Researcher: The target is a type II toxin-antitoxin system HicB family antitoxin.

Target sequence: MRKLTCYAWGRPGDWEAICVDYDLPAQGETLDEVRRELADAVDTYLEYVADLPASERQAFLNRKAPLSLRLRLSLESKASQVLTALRLTSDRGGLARARFVVTPTA

Starting nanobody, numbered sequentially along the chain: QVQLVESGGGLVQPRGSLRLSCAASGFKKSSGIISWYRQAPGKEREMVSTIFGGSSNTNYSDSVKGRFTISRDNAKNTVYLHMNSLKPEDTAVYYCNAYSGKDRPWGQGTQVTVSS

Predicted structure:
């Protein structure tokens, strides 16, 4: 099974997420909701791609989010983890952030 | 639940342009996969264009590449199909379709007629 790298950010009531391996966004009110929405979006995307002619499928399996966005999200996620691990100032005044993995079910 | 309403169809001269809109309701925010399909009289429905998230992740059928552009306005929860260089062969009812979670709702369709 392939594991897909995803990021989420937000405030209570307003969360956004992206699966960077397929450039797929999702939105939700909580982190748990946006994770579920993104997992469903990934499954739906892969079902759509499987219905394409075989000659077209590989382009969509290799269509990642832009490199600059992937780097920014990775760095912002690592910075958030470091600050939390050192028990420095919380993200109050800024966005909460998370990095997570989605494994397709279909 | 999620509902889609197409608009913007009409009668247009060859080589003319139209912009179709697919307004989504029941979505919290615009996400998921939105496709445009069309069906001409006596023909099977065919995919025209799909947008998968951001505007850079798009797909077009060969018959419309270079003439049609799909885009999304998240603030309005609307997906657009910009149709340029229209041909009589583009005459059809145009439908939008969502791949959003488990549901795959369709709109009611909007007629596009390109006069010969």
């Amino acid at each position: 099974m392939r594991k897909l790298t995803c990021y989420a950010w937000g405030r209570p009531g307003d969360w956004e997420a992206i699966c960077v391996d397929y450039d797929l966004p999702a939105q939700g009110e909580t982190l748990d909701e946006v994770r579920r929405e993104l997992a469903d979006a990934v499954d739906t995307y892969l079902e759509y791609v499987a219905d394409l002619p075989a000659s077209e499928r590989q382009a969509f399996l290799n269509r990642k989010a832009p490199l600059s966005l992937r780097l920014r999200l990775s760095l912002e996620s690592k910075a958030s983890q470091v600050l939390t691990a050192l028990r420095l100032t919380s993200d109050r005044g800024g966005l909460a952030r998370a990095r997570f993995v989605v494994t397709p079910t279909a | 639940q999620v509902q889609l309403v197409e608009s913007g169809g009409g009668l247009v001269q060859p080589r003319g342009s139209l912009r179709l809109s697919c307004a989504a309701s029941g979505f919290k925010k615009s996400s998921g996969i939105i496709s445009w399909y069309r069906q001409a009289p006596g023909k099977e429905r065919e995919m025209v264009s799909t947008i998968f998230g951001g505007s850079s992740n798009t797909n077009y059928s060969d018959s419309v590449k270079g003439r049609f552009t799909i885009s999304r306005d998240n603030a309005k929860n609307t997906v657009y199909l910009h149709m340029n260089s229209l041909k009589p062969e583009d005459t059809a009812v145009y439908y939008c379709n969502a791949y959003s979670g488990k549901d795959r709702p369709w709109g009611q369709g909007t007629q596009v007629t390109v006069s010969s």

The structures and outcomes we discuss are a model's predictions, unverified by measurement.

Does G54S+S55I make this nanobody a weaker binder of the target?

Modeller: No, a stronger one by prediction, so it becomes the parent. Neither CDR2 position had a steady contact. Ser54 now grazes target Pro25, while Ile55 finds no lasting partner. The gain may be indirect: binder Ile33 adds contact with target Tyr48, and binder Asn57 hydrogen-bonds to the backbone of target Asp23.

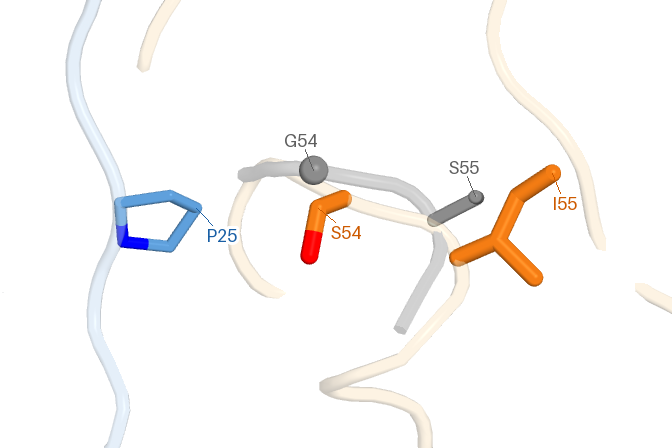
G54S+S55I near target Pro25, with old side chains gray, new ones orange and target residues blue. Only one of the repeated predictions is pictured each time, with dashes for its possible hydrogen bonds; the description keeps to bonds found in a majority of the models.

Researcher: K29S+Y99W+R104K: keep or toss, binding-wise?

Modeller: Toss; predicted binding worsens, with no reliable pose. In the parent's CDR3, Tyr99 lies against target Glu47, Tyr48 and Asp51 and hydrogen-bonds to Asp51, while Arg104 forms a salt bridge with Glu47. Lys29 in CDR1 has no steady partner, so I suspect the CDR3 changes.

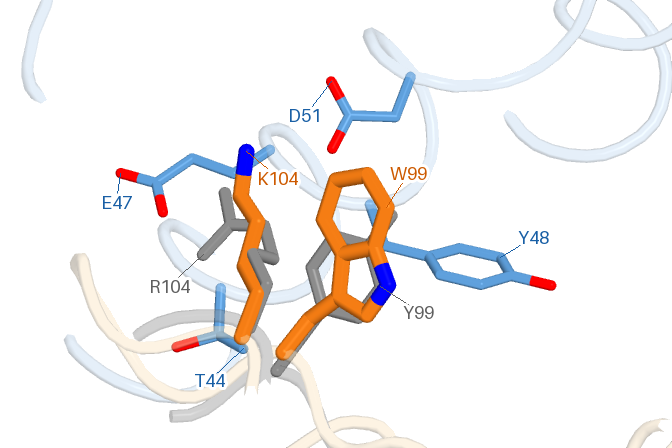
Y99W+R104K on the parent's pose, beside target Glu47, Tyr48 and Asp51.

Researcher: Does the S31N+Y99W variant show enhanced affinity over the parent?

Modeller: No, predicted affinity is diminished, and the placement is uncertain. In the parent, Ser31 of CDR1 rests against target Ala41. Tryptophan at 99 is bulkier than tyrosine and lacks its hydroxyl, which may matter beside target Asp51, but either substitution could contribute.

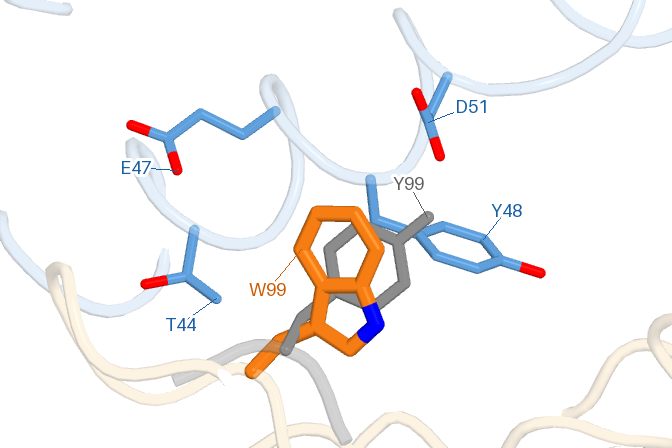
Y99W beside target Thr44, Glu47, Tyr48 and Asp51.

Researcher: Does N57D+N59Y bring about stronger binding than the parent's?

Modeller: Yes, stronger binding is predicted, and both CDR2 substitutions carry forward. Asn57 hydrogen-bonded to target Arg63 and the backbone of Tyr22 and Asp23; the negatively charged Asp57 forms a salt bridge with Arg63 instead. Asn59 touched target Phe60, whereas the larger Tyr59 reaches Leu52 and Glu56.

The pose shifts, bringing binder framework Met47 onto target Tyr48 and Asp51, and binder Ile55 onto Arg63. Together these gains apparently outweigh the lost hydrogen bonds, including one from binder Thr58's backbone to Arg63.

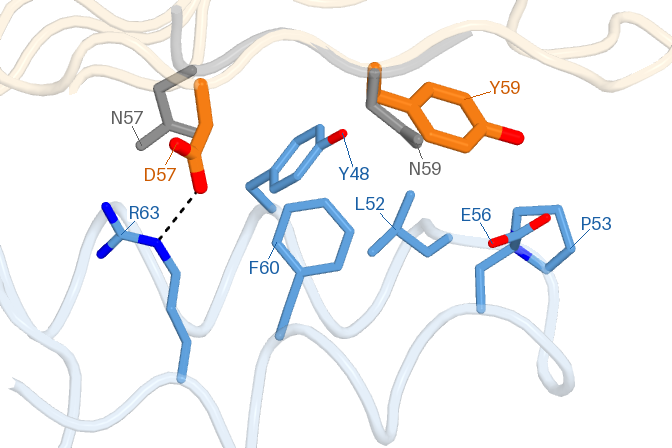
N57D+N59Y with target Leu52, Glu56, Phe60 and Arg63.

Researcher: Does K28Y+I33E+R104N weaken the binder?

Modeller: Yes, it is predicted to be far weaker, with no dependable pose. Lys28 had no steady contact, but Ile33 in CDR1 sat against target Thr44 and Tyr48, and Arg104 paired with target Asp51. Adding a carboxylate and removing a positive charge probably both suit this acidic helix poorly.

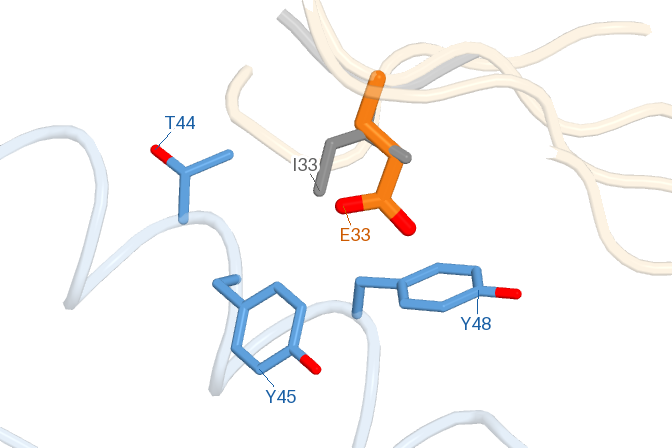
I33E on the parent's pose, by target Thr44, Tyr45 and Tyr48.

Researcher: Y99W+G101N: keep or toss?

Modeller: Toss; modelled binding worsens. Trp99 retains tyrosine's packing against target Glu47, Tyr48 and Asp51 but loses the hydrogen bond. Binder Met47 and Arg104 also lose hold of Asp51, and Asn101 gives up glycine's light contact with target Thr44 and Glu47. Losing so much around Asp51 plausibly explains the drop.

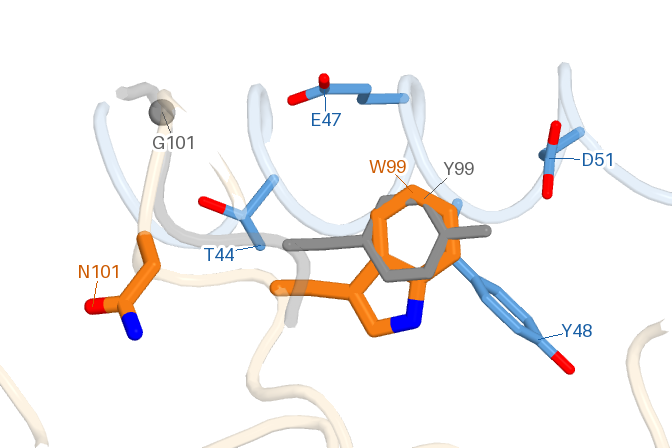
Y99W+G101N beside target Thr44, Glu47, Tyr48 and Asp51.

Researcher: Does S56P+Y99W enhance affinity over the parent?

Modeller: No, computed affinity is greatly diminished, and the model cannot settle on a pose. Ser56 in CDR2 had no steady contact, though proline would restrict its backbone. Tryptophan at 99 is the common thread with earlier losses, but it never appears alone.

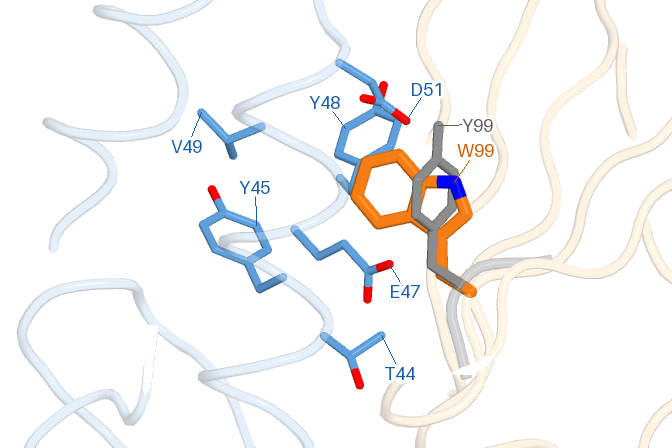
Y99W on the parent's pose, among target Glu47, Tyr48 and Asp51.

Researcher: Does S35H+Y99L bring about stronger binding?

Modeller: No, predicted binding weakens sharply, leaving no trustworthy pose. Ser35 in CDR1 only brushes target Tyr48, and histidine might crowd that spot. Leucine at 99 cannot supply the side-chain hydrogen bond to target Asp51.

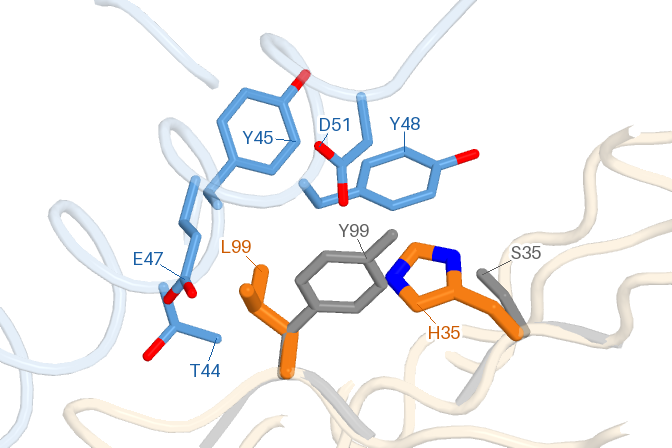
S35H+Y99L on the parent's pose, near target Tyr48 and Asp51.

Researcher: Does S54V+Y59I make this a weaker binder?

Modeller: Yes, much weaker in the prediction, with its placement unresolved. The parent's Ser54 lies against target Pro25, and its Tyr59 against target Leu52 and Glu56. A shorter, branched isoleucine may not span the ring's patch, although valine could share the blame.

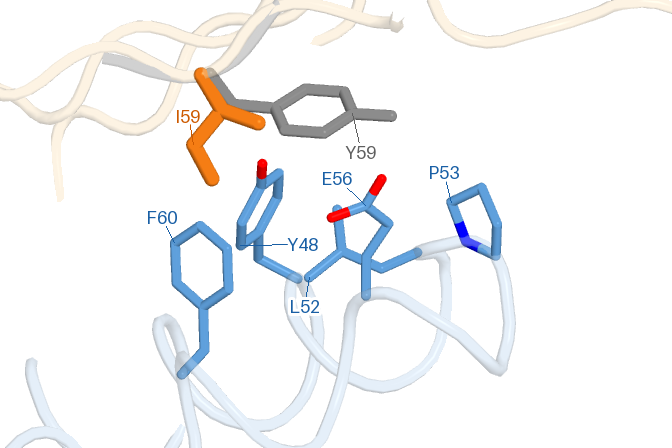
Y59I on the parent's pose, by target Leu52, Glu56 and Phe60.

Researcher: S100V+K102G: keep or toss, for binding?

Modeller: Keep; predicted binding improves, making this candidate the parent. In CDR3, Val100 grazes target Thr44 just as serine did, and Gly102 brushes target Glu47 where lysine had no steady partner. Such small contact changes don't explain the gain.

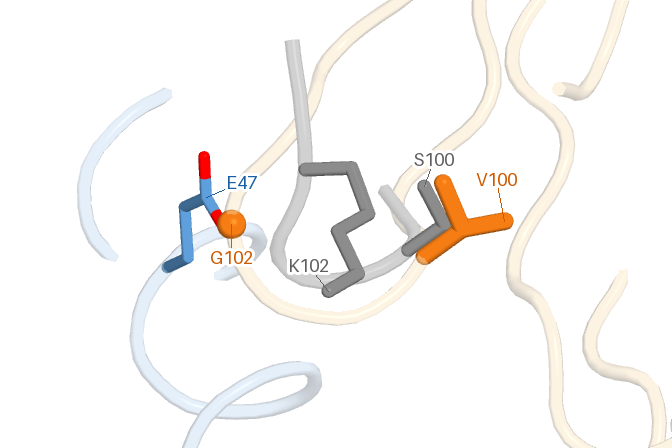
S100V+K102G near target Glu47.

Researcher: Does S35F+I55N+Y59F show enhanced affinity over the parent?

Modeller: No, predicted affinity is much diminished, and the nanobody adopts a different pose. Phe35 presses against target Tyr48 and Phe60, where serine merely skimmed Tyr48. Ile55 rested on the target strand at Leu24 and Pro25; Asn55 only grazes Asp23, Lys64 and Pro66. Phe59 keeps target Glu56 and Phe60 but trades Leu52 for Ala59. Extra bulk at 35 and lost hydrophobic packing at 55 may both dislodge the binder.

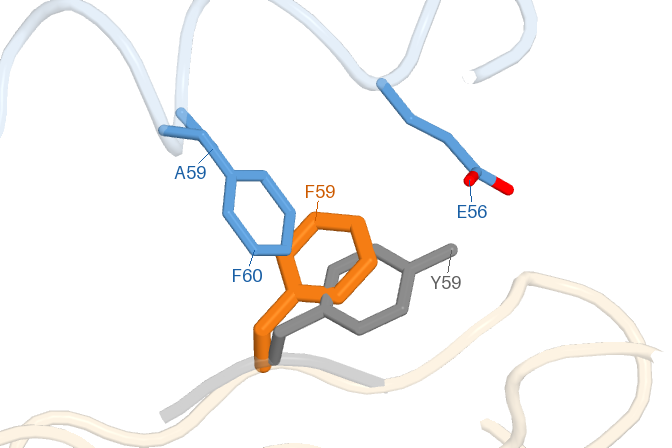
Y59F in the candidate's pose, with target Glu56, Ala59 and Phe60.

Researcher: Does T50P+I55P bring about stronger binding?

Modeller: No, modelled binding weakens. Pro50 in CDR2 touches target Tyr48 and Phe60 but cannot make threonine's hydrogen bond to Tyr48. Pro55 leaves target Leu24 and Pro25, just skimming Asp23. The pose shifts, costing binder Asp57 its salt bridge and binder Met47 its contacts with Tyr48 and Asp51. New packing by binder Ile33 on target Tyr45 and binder Phe52 on target Arg63 apparently fails to compensate.

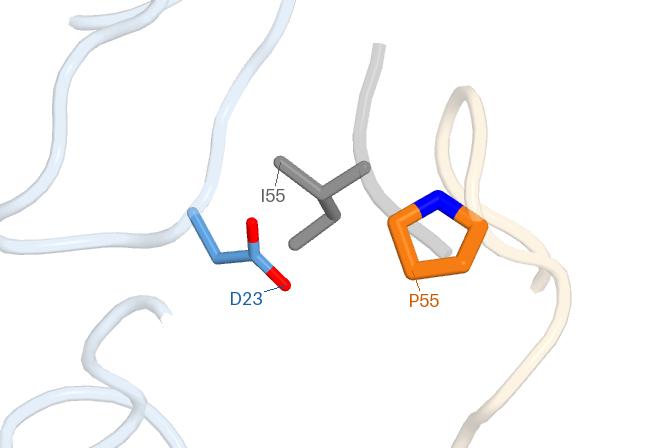
I55P in the candidate's pose, beside target Asp23.

Researcher: Does I33L+Y59Q weaken the binder?

Modeller: Yes, it is expected to be far weaker, and no convincing pose emerges. Leucine changes the branching where Ile33 fits against target Thr44 and Tyr48. Glutamine removes the ring covering target Leu52, Glu56 and Phe60. Shape may matter at either site.

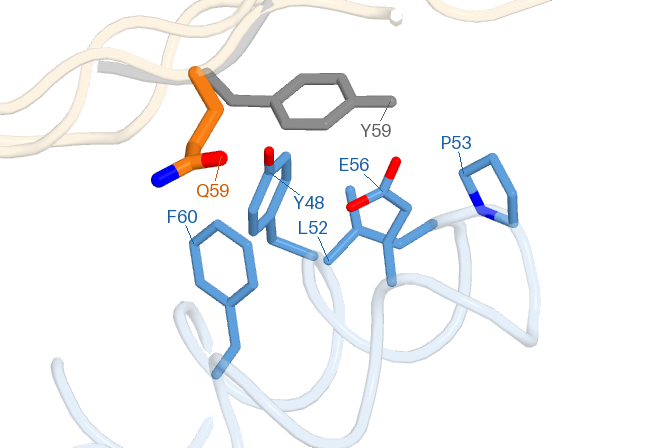
Y59Q on the parent's pose, by target Leu52, Glu56 and Phe60.

Researcher: S31N+G53R+S56P: keep or toss?

Modeller: Keep; computed binding improves, and all three enter the parent. None of these positions had a steady contact just before. Asn31 now hydrogen-bonds to target Asp40 and the backbone of Glu37, and rests against Ala41. In CDR2, Arg53 has no lasting partner and Pro56 brushes target Arg63. The asparagine's amide is the likeliest contributor, though it isn't isolated. S31N and S56P each fared badly alongside Y99W, which adds to the suspicion on tryptophan.

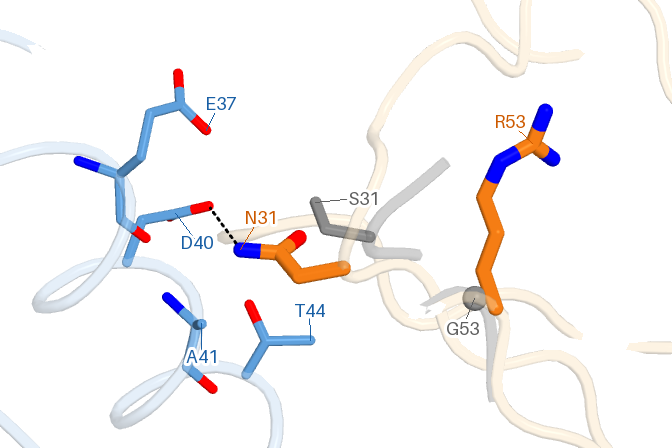
S31N+G53R with target Glu37, Asp40 and Ala41.

Researcher: Does I33V+Y99R enhance affinity over the parent?

Modeller: No, predicted affinity is comparable, so the parent stays. Arg99 lies against target Thr44 and Tyr48 and forms salt bridges with Glu47 and Asp51, replacing tyrosine's hydrogen bond. The smaller Val33 keeps Tyr48 but loses Thr44, and binder Arg104 loses its bridge to Asp51. Binder Lys29 switches from target Asp40 to Glu37, and binder Asn31 gains a hydrogen bond to target Pro25's backbone. Gains and losses seem to cancel.

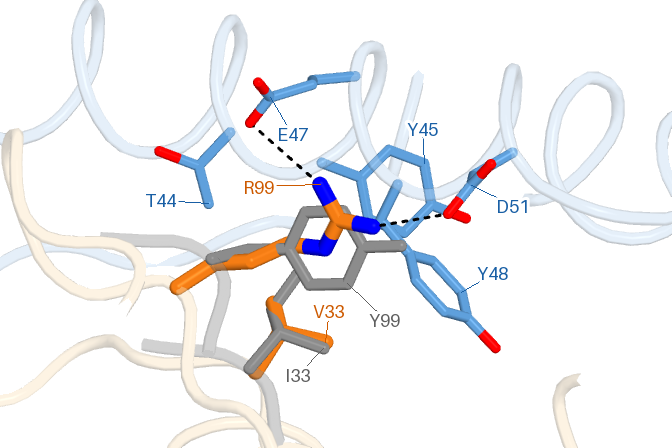
I33V+Y99R beside target Thr44, Glu47, Tyr48 and Asp51.

Researcher: Does S54I+V100M bring about stronger binding?

Modeller: No; modelled binding roughly matches the parent's, and neither is kept. Ile54 sits more fully on target Pro25 than serine did, but neighbouring Ile55 loses that contact. Met100 grazes target Thr44 as valine did, while binder Arg104 loses its bridge to target Glu47. This looks like an exchange of contacts with little net gain.

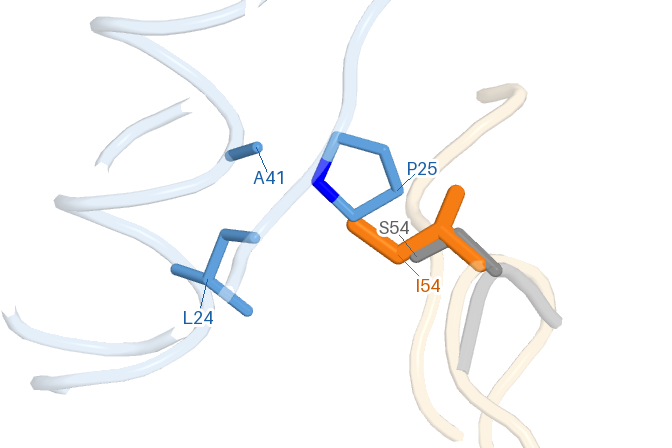
S54I near target Leu24, Pro25 and Ala41.

Researcher: Which design is best overall?

Modeller: The one carrying S31N+G53R+G54S+S55I+S56P+N57D+N59Y+S100V+K102G. It is predicted to bind far better than the start, with a confidently modelled interface.

Its sequence: QVQLVESGGGLVQPRGSLRLSCAASGFKKSNGIISWYRQAPGKEREMVSTIFRSIPDTYYSDSVKGRFTISRDNAKNTVYLHMNSLKPEDTAVYYCNAYVGGDRPWGQGTQVTVSS

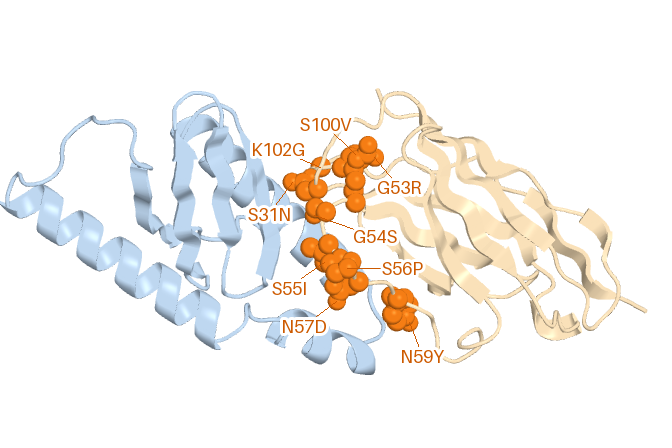
The final complex, with the target pale blue, the binder pale orange and side chains that differ from the start as orange spheres.

Researcher: What does this target want from a binder?

Modeller: The predictions favor hydrophobic packing around target Tyr48, here from binder Ile33, Met47 and Phe52, with a hydrogen bond from Thr50. They favor hydrogen-bond donors and positive charges along the target's acidic helix: binder Lys29 and Asn31 at Asp40, and binder Tyr99 and Arg104 at Glu47 and Asp51. Arginine at 99 appears tolerated, at least alongside Val33.

In CDR2, they favor hydrophobic Ile55 against target Leu24 and Pro25, acidic Asp57 opposite target Arg63, and Tyr59 across target Leu52, Glu56 and Phe60. Binder Asp62 remains close to target Glu56, a possible repulsion left untested.

They argue against tryptophan or leucine at 99, bulk at 35, negative charge at 33, proline at 50, and replacing Ile55, Tyr59 or Arg104. Each came with other substitutions, so these cautions are inferences from combinations.